User: A tryptophan sits at one end of this site, where a target helix gives way to a loop. The target is a bacterial DUF7674 domain-containing protein, and the binder is a 67-residue minibinder. How do they meet?

Target: MFDVLLEVDPTFQPVWDAFADKWRDQTELPLYLALGDLARHVIGKLEGGQVRELQHIFAVVERWLADGDELVREATTIGLLEDLQNRNFHKTTSPDQLKQWLGPRSAAQWIEVERFWSGQIAKA

Starting binder: DLEELEFYYEKIFGEFYRVFINTVNSSNRSLEEKIDALEYLLGDVDIKMERYTKLGILLLKQEKAAQ

The predicted pose of the binder on its target:
Amino acid sequence: MFDVLLEVDPTFQPVWDAFADKWRDQTELPLYLALGDLARHVIGKLEGGQVRELQHIFAVVERWLADGDELVREATTIGLLEDLQNRNFHKTTSPDQLKQWLGPRSAAQWIEVERFWSGQIAKA
Amino acid sequence: DLEELEFYYEKIFGEFYRVFINTVNSSNRSLEEKIDALEYLLGDVDIKMERYTKLGILLLKQEKAAQ
């Protein structure tokens, strides 16, 4: 999962190294924490204007949704895409600014995440 | 729905629970390393728990209003 991402975006390597060291005593990879760190990395690039890597990162995300098993697809949706839509992760940007890099499967899942949260809140 | 929310809540916070327990009980880390790790975990807990708990409250209020 993350090996492919590191191949296309070397700038994630320091983030991954820090994550792996921080959680080195865990018997299982903390998947949702890892995806939170990836979300922060993506948003950091958007805020810093370092957008060339975003194309490559979202190409990998599209592959996770296309070729991943149910666990990978679920984690991509509720772990990564949900975090990217969480305004608390954004300081100077908004989730809408990320839409331009979404592949077709990612865009569909992004809309489903929006509907899940908006539909539940709007019904109140 | 509430069942779907409960399923995702359990998956995400089950992971956070295991991370907390393993960090606190680690024999391979200094106290400073443990504190830093838990402070980092707290950031994710604050962001995700607030969001999921608020949704849970909202769904229960909707059920109450339908009575």
């Amino acid at each position: 999962m993350f090996d492919v991402l590191l191949e296309v975006d070397p700038t994630f390597q320091p983030v991954w190294d820090a994550f792996a060291d921080k959680w080195r005593d865990q018997t299982e990879l903390p998947l949702y924490l890892a995806l939170g760190d990836l979300a922060r990395h993506v948003i950091g690039k958007l805020e810093g204007g370092q957008v060339r890597e975003l194309q490559h990162i979202f190409a990998v995300v599209e592959r996770w949704l296309a070729d991943g098993d149910e666990l990978v697809r679920e984690a991509t949706t509720i772990g990564l895409l949900e975090d990217l839509q969480n305004r608390n992760f954004h300081k100077t940007t908004s989730p809408d600014q990320l839409k331009q890099w979404l592949g077709p499967r990612s865009a569909a899942q992004w809309i489903e995440v929006e509907r899940f949260w908006s539909g539940q809140i709007a019904k109140a | 729905d509430l069942e779907e929310l409960e399923f995702y809540y359990e998956k995400i916070f089950g992971e956070f629970y295991r991370v907390f327990i393993n960090t606190v009980n680690s024999s391979n880390r200094s106290l400073e390393e443990k504190i830093d790790a838990l402070e980092y975990l707290l950031g994710d807990v604050d962001i995700k728990m607030e969001r999921y708990t608020k949704l849970g409250i909202l769904l229960l209020k909707q059920e109450k209003a339908a009575q």

Expert: That tryptophan, Trp23, touches both binder helices, through Val19 on the first and Ala37 on the second. The helices continue across target Tyr32 and Leu33, past acidic Glu74 and Glu82, to Phe116 and Trp117. All structures and outcomes here are computed, so experiments might show different effects on binding. The starting binder is our first working design.

User: What happens with Arg29Leu in the binder's loop and Arg51Lys in its second helix?

Expert: The design ranks far lower and is set aside. Binder Arg29 forms a salt bridge with target Asp25, while binder Arg51 pairs with target Glu82 and rests against Trp117. Leucine gives up the charge and lysine offers fewer hydrogen bonds, but the variant cannot be placed reliably, and either edit could be responsible.

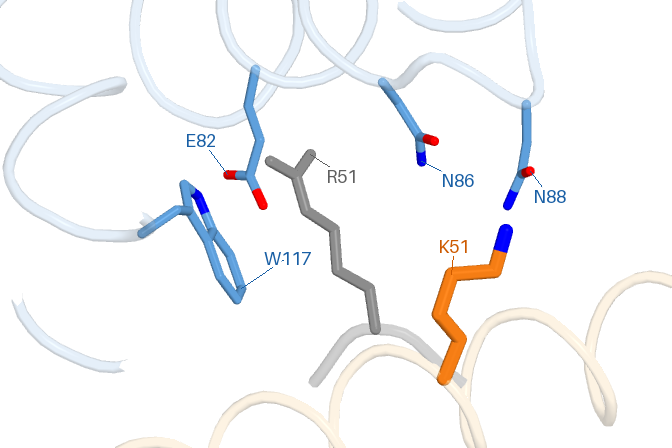
Arg51Lys laid onto the earlier pose, with the old side chain gray, the new one orange, and target Glu82, Asn86, Asn88 and Trp117 blue. Throughout, dashed lines are the polar contacts of just the one model drawn; the discussion ignores those that don't recur across predictions.

User: And Glu15Asp with Arg18Lys, both on the first helix?

Expert: The calculation disfavors this pair. Binder Glu15 hydrogen-bonds to the backbone of target Leu31, Tyr32 and Leu33, whereas Arg18 only grazes the target. Aspartate is one carbon shorter and may not reach that backbone, though the new geometry is uncertain.

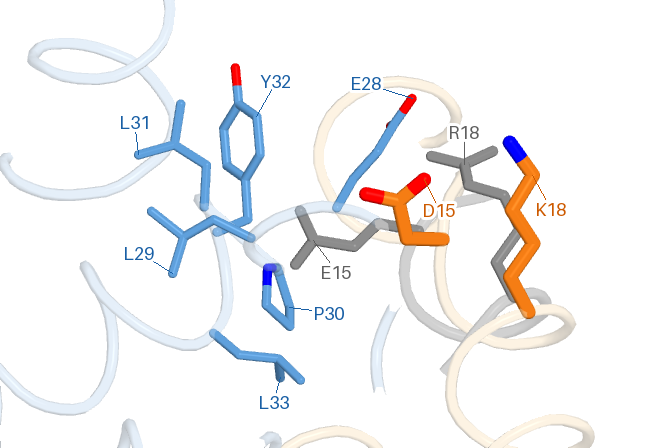
Glu15Asp and Arg18Lys beside the target stretch from Glu28 to Leu33.

User: How about Val19Ile and Leu41Tyr, one on each helix?

Expert: This ranks lower than the working design. Binder Val19 nestles among target Trp23, Gln26, Pro30 and Leu33, and binder Leu41 touches that same leucine. Both replacements are larger, so crowding is plausible, but there is no dependable structure to confirm it.

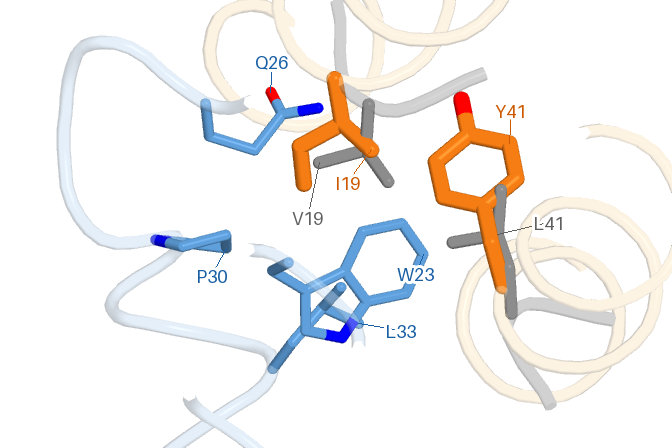
Val19Ile and Leu41Tyr with target Trp23, Gln26, Pro30 and Leu33.

User: What do Glu15Ala and Arg18Phe do?

Expert: The design ranks lower, and its placement is unresolved. Alanine cannot make the glutamate's hydrogen bonds to the target backbone. Both substitutions at binder position 15 suggest that glutamate matters, although each comes with an edit at position 18.

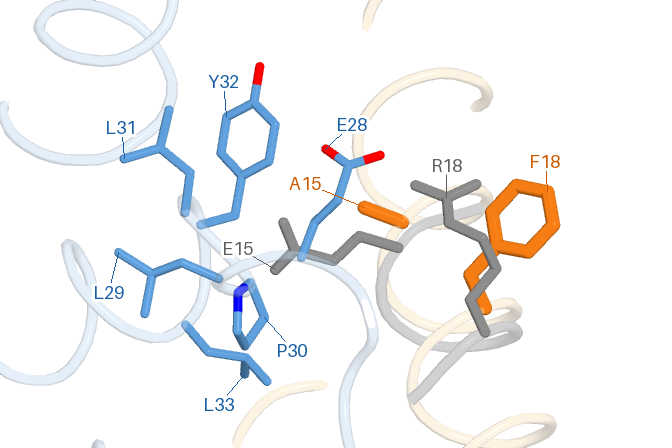
Glu15Ala and Arg18Phe near target Glu28, Pro30, Leu31, Tyr32 and Leu33.

User: Suppose the edits are Ile21Ser and Asp44Ala.

Expert: The ranking is about the same, so the working design stays. Binder position 21 has no lasting contact either way. On the second helix, alanine loses Asp44's salt bridge to target Arg40 and only brushes Leu33. New contacts elsewhere, including binder Tyr40 against target Trp23, may compensate.

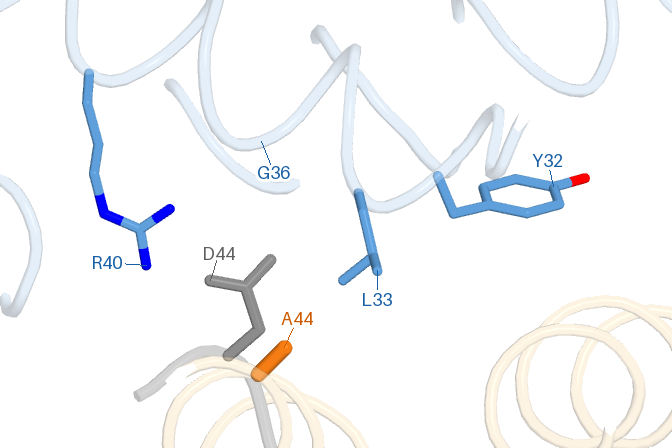
Asp44Ala facing target Tyr32, Leu33, Gly36 and Arg40.

User: Where does Tyr8Ile with Arg51Glu land?

Expert: Roughly level with the working design, and neither edit is kept. On the first helix, Tyr8 lies against target Glu74 and Ile78, while isoleucine meets Ile78 and Phe116. Binder Glu51 loses the arginine's bonds to target Glu82 but keeps Trp117, touches Asn86 and hydrogen-bonds to Asn88. These alternative partners may explain why reversing the charge is tolerated.

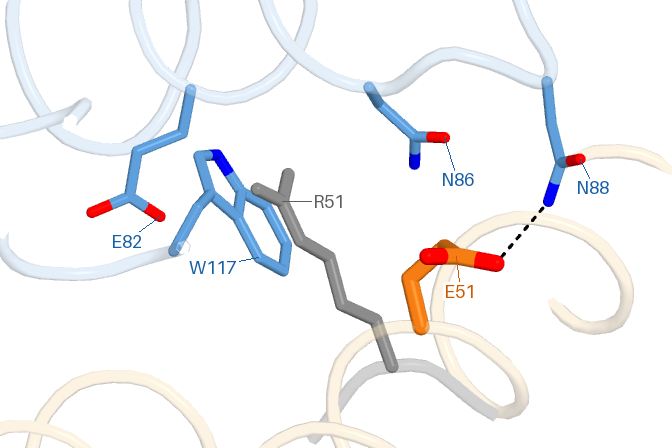
Arg51Glu among target Glu82, Asn86, Asn88 and Trp117.

User: What about Asp1Gly and Leu59Lys, toward the binder's ends?

Expert: They are strongly disfavored by the calculation. Binder Asp1 hardly reaches the target, and Leu59 leans on target Gln120. The variant has no reliable docked arrangement, and these modest contacts do not explain so large a drop.

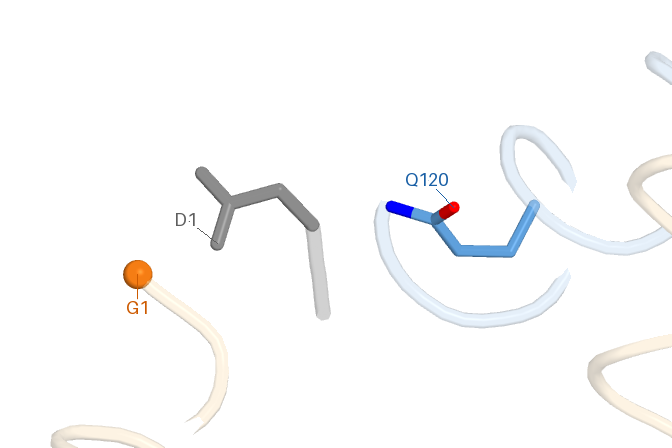
Asp1Gly laid onto the earlier pose, near target Gln120.

User: And Ala37Ser with Leu59Ile, both on the second helix?

Expert: The rank is essentially unchanged, so the working design stands. Serine sits against target Trp23 as alanine does, and isoleucine keeps the contact with target Gln120. Both roughly preserve side-chain size, which probably preserves the fit.

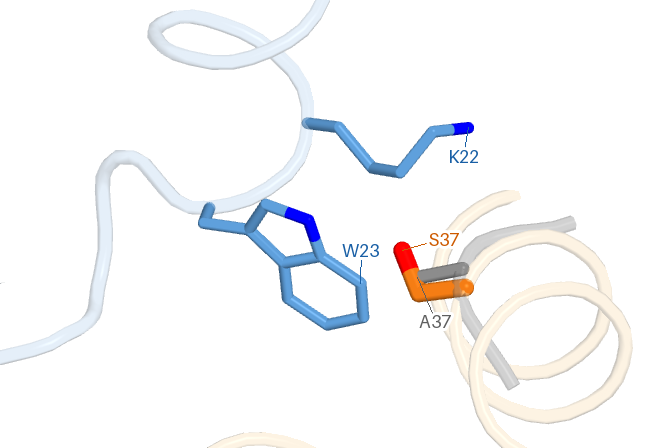
Ala37Ser next to target Lys22 and Trp23.

User: How does Leu41Arg with Asp44Gln fare?

Expert: It ranks far lower. Both original binder residues touch target Leu33, and the aspartate also pairs with target Arg40. The new contacts are uncertain, but the edits would put a charge beside a hydrophobic side chain and remove a salt bridge. Since the Asp44Ala design tolerates losing that bridge, Leu41Arg is the likelier cause.

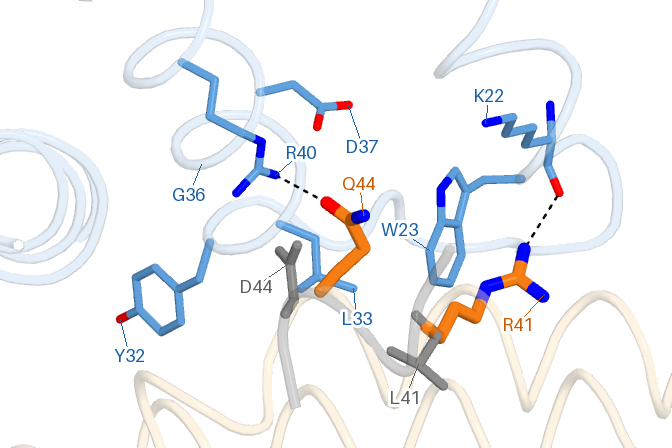
Leu41Arg and Asp44Gln with target Trp23, Leu33, Asp37 and Arg40.

User: What comes of Asp1Trp and Val19Tyr?

Expert: The calculation strongly disfavors the design, and cannot settle how it sits. Binder position 1 is peripheral, but Val19 occupies the space between target Trp23, Gln26, Pro30 and Leu33. A tyrosine ring may be too large there, though its effect is not isolated.

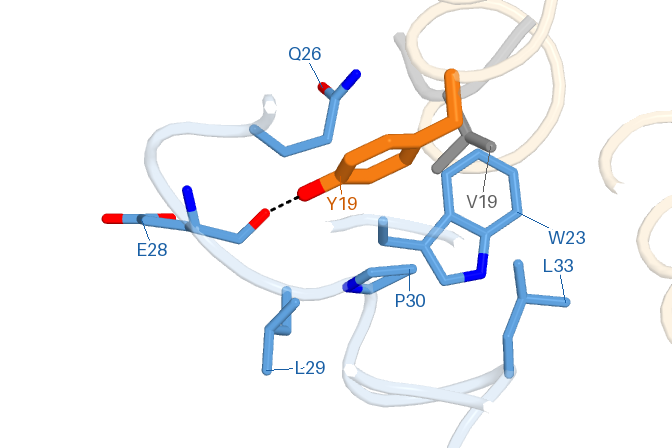
Val19Tyr amid target Trp23, Gln26, Pro30 and Leu33.

User: What if the binder's loop takes Asn28His and Arg29Tyr?

Expert: That ranks about even and is not carried forward. Histidine rests on target Asp25, which the asparagine only skims. Tyrosine loses the arginine's salt bridge but lies along target Arg24 and Asp25, hydrogen-bonding to their backbone and that of Lys22. Binder Asp36 also gains a salt bridge to target Lys22. These contacts may make up for the missing charge.

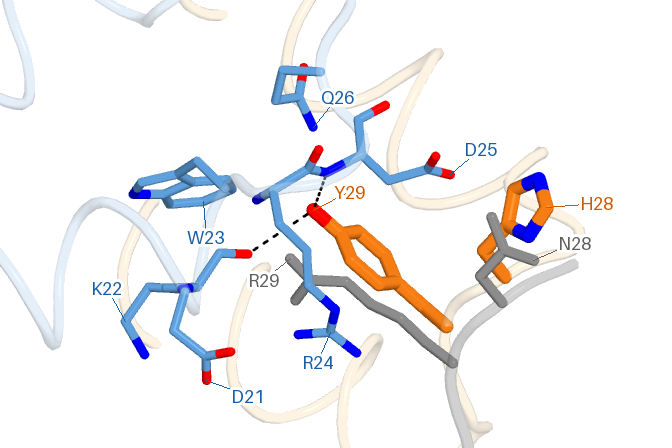
Asn28His and Arg29Tyr along the target segment from Asp21 to Gln26.

User: And Arg29Leu paired with Leu58Lys?

Expert: This one ranks far lower, with no trustworthy placement. Leucine's side chain cannot reproduce binder Arg29's polar bonds, and lysine puts a charge where binder Leu58 meets target Ile121 and Ala124. Both designs containing Arg29Leu fall sharply, which casts suspicion on that edit without isolating it.

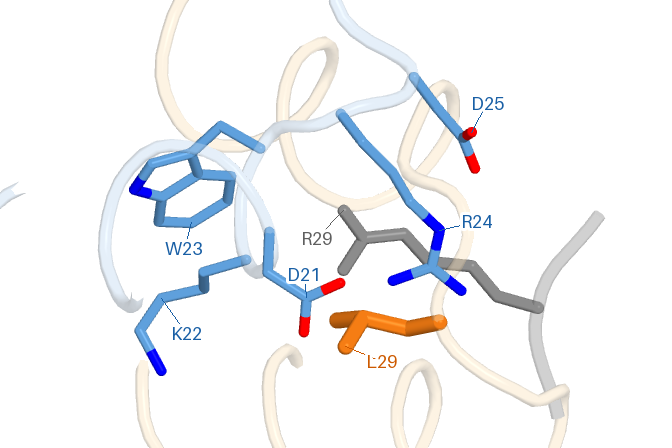
Arg29Leu laid onto the earlier pose, beside target Asp21, Lys22, Arg24 and Asp25.

User: What is the result of Phe7Arg with Arg29Lys?

Expert: It ranks higher and becomes the working design. On the first helix, Phe7 scarcely meets target Glu74, whereas arginine forms a salt bridge with it. Binder Lys29 keeps the bridge to target Asp25 and the hydrogen bond to Lys22's backbone, losing the one to Asp21. Binder Tyr8 also gains contact with target Phe116, and binder Val19 a backbone hydrogen bond to target Gln26. The added charge pair is a plausible reason, but either edit may contribute.

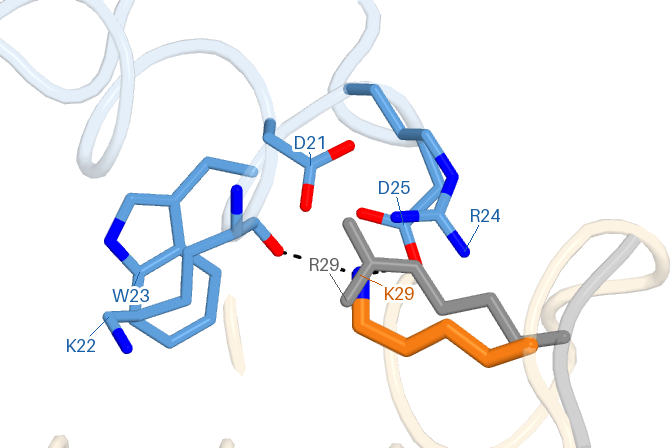
Arg29Lys with target Asp21, Lys22, Arg24 and Asp25.

User: From there, what do Asp1Ser and Leu42Lys do?

Expert: The calculation favors them, and both join the working design. Binder Ser1 only grazes target Phe116 and Ile121, and position 42, on the second helix, has no persistent contact before or after. Binder Glu4 and Leu5 gain packing against target Phe116 and Trp117 respectively, while binder Tyr52 loses its contacts with target Glu82. The start of the first helix may sit better, but the contacts give no clear explanation.

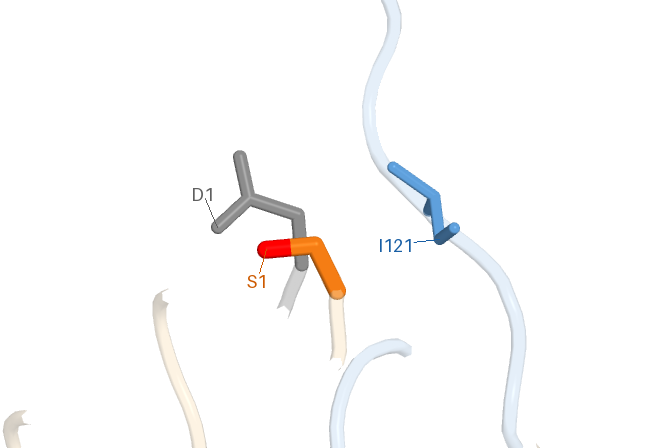
Asp1Ser near target Ile121.

User: How do Tyr8Val and Lys48Ala compare?

Expert: They rank lower and are dropped. Binder Tyr8 spans target Glu74, Ile78 and Phe116, but valine reaches only Ile78. On the second helix, alanine removes Lys48's salt bridges to target Glu82 and Asp83. Reduced packing, lost charge pairing or both could account for the result.

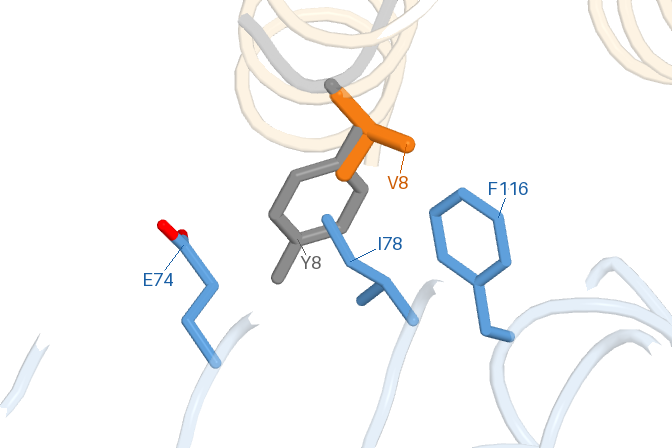
Tyr8Val opposite target Glu74, Ile78 and Phe116.

User: What about Arg7Met with Leu41Arg?

Expert: The pair is heavily disfavored by the calculation. Methionine gives up the salt bridge to target Glu74. Binder Arg41 touches target Trp23 as well as Leu33, but placing its charge against them may cost more than the contact returns. That fits the other Leu41Arg design, although both carry a second edit.

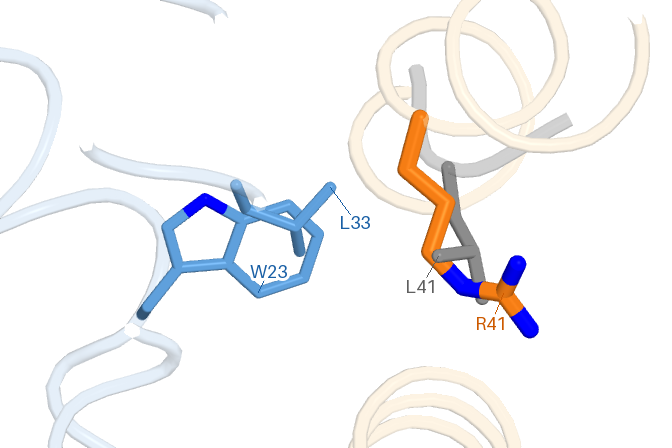
Leu41Arg against target Trp23 and Leu33.

User: And Tyr17Asp with Asp44Glu?

Expert: This design ranks higher and takes over as the working design. Binder position 17, on the first helix, makes no stable target contact in either form. Glu44 keeps the aspartate's contact with target Leu33 and its salt bridge to Arg40. Nearby, binder Tyr40 trades packing on target Asp37 for Trp23, and binder Leu41 loses touch with target Leu33. The longer acid may reach its partner more comfortably, though an indirect effect of Asp17 is also possible.

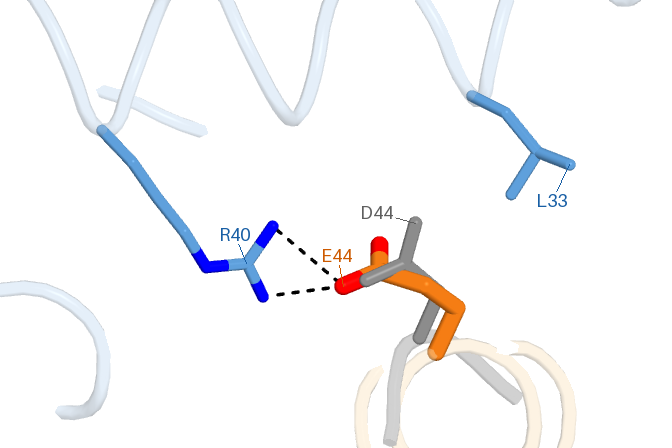
Asp44Glu with target Leu33 and Arg40.

User: What follows from Tyr8His and Ala37Leu?

Expert: The design ranks far lower. Histidine keeps target Ile78 and Phe116 but loses Glu74. Leucine reaches target Lys22 as well as Trp23, while binder Tyr40 loses its packing with that lysine and binder Ser26 its packing with target Asp25. Extra bulk at position 37 may push this end of the interface apart, though histidine could share the blame.

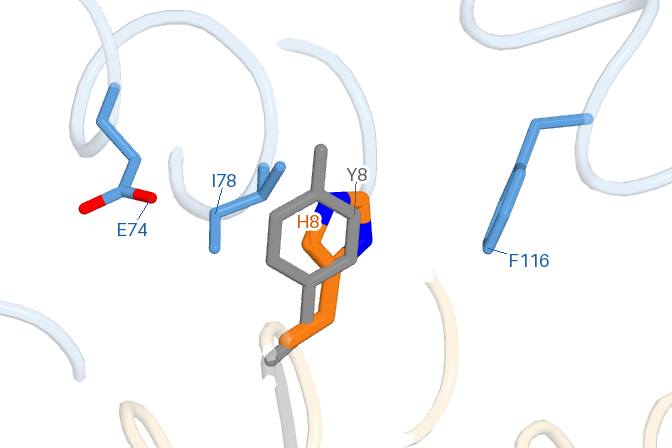
Tyr8His beside target Glu74, Ile78 and Phe116.

User: How about Tyr8Leu with Arg18Thr?

Expert: The calculation has no real preference, so the working design is retained. Leucine covers target Ile78 and Phe116 without the tyrosine's contact to Glu74. Binder Arg18, which pairs with target Glu28 in the working design, becomes a threonine that just brushes Gln26. Both lost contacts appear dispensable here, which adds to the suspicion on Ala37Leu in the previous design.

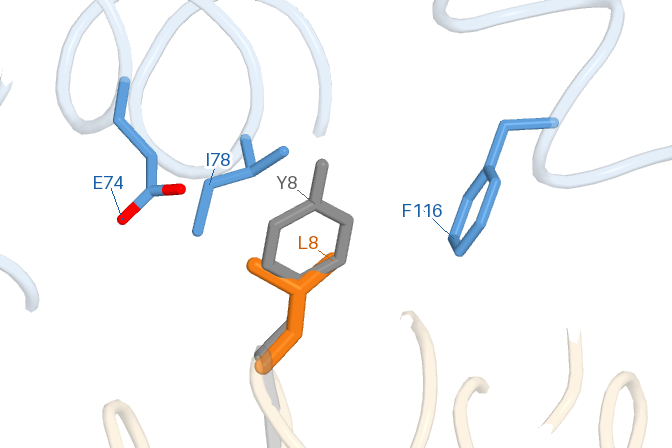
Tyr8Leu facing target Glu74, Ile78 and Phe116.

User: Which design is best overall?

Expert: The one combining Asp1Ser, Phe7Arg, Tyr17Asp, Arg29Lys, Leu42Lys and Asp44Glu. It ranks far higher than the start, and its interface is predicted with confidence.

Final binder: SLEELERYYEKIFGEFDRVFINTVNSSNKSLEEKIDALEYLKGEVDIKMERYTKLGILLLKQEKAAQ

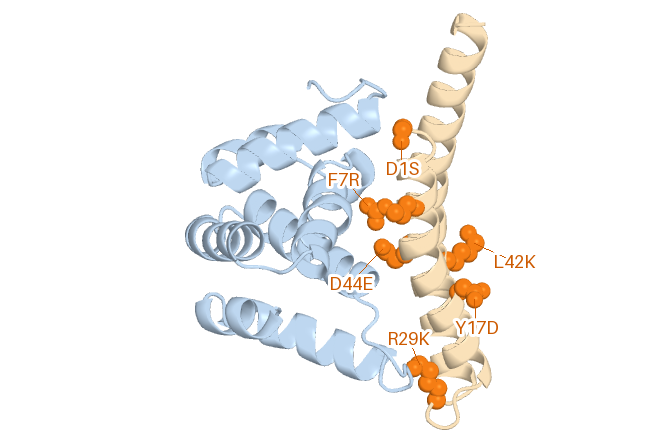
The whole final complex, with the target pale blue, the binder pale orange and the side chains that differ from the start as orange spheres.

User: What does this target want from a binder?

Expert: The predictions favor a closely fitted hydrophobic center bordered by complementary charges. In the center, binder Val19 and a small residue at 37, alanine or serine, fit against target Trp23, while binder Ile12 and Phe16 cover target Tyr32 and Leu33. Glutamate at binder position 15 reaches the target backbone beside them. Position 8 accepts tyrosine, leucine or isoleucine, each able to span target Ile78 and Phe116, and binder Leu5, Tyr52 and Leu55 gather around target Trp117.

Around the border, the favored design pairs binder Arg7 and Lys11 with target Glu74, binder Lys29 with target Asp25, binder Glu44 with target Arg40, and binder Lys48 with target Glu82 and Asp83. Position 29 seems to need hydrogen bonding more than charge, and designs lacking the salt bridges from binder positions 18, 44 or 51 can hold their rank.

The predictions argue against extra bulk at binder positions 19 and 37, a shorter side chain at 15, leucine at 29, and arginine or tyrosine at 41. Because the edits come in pairs, each of these preferences remains an inference.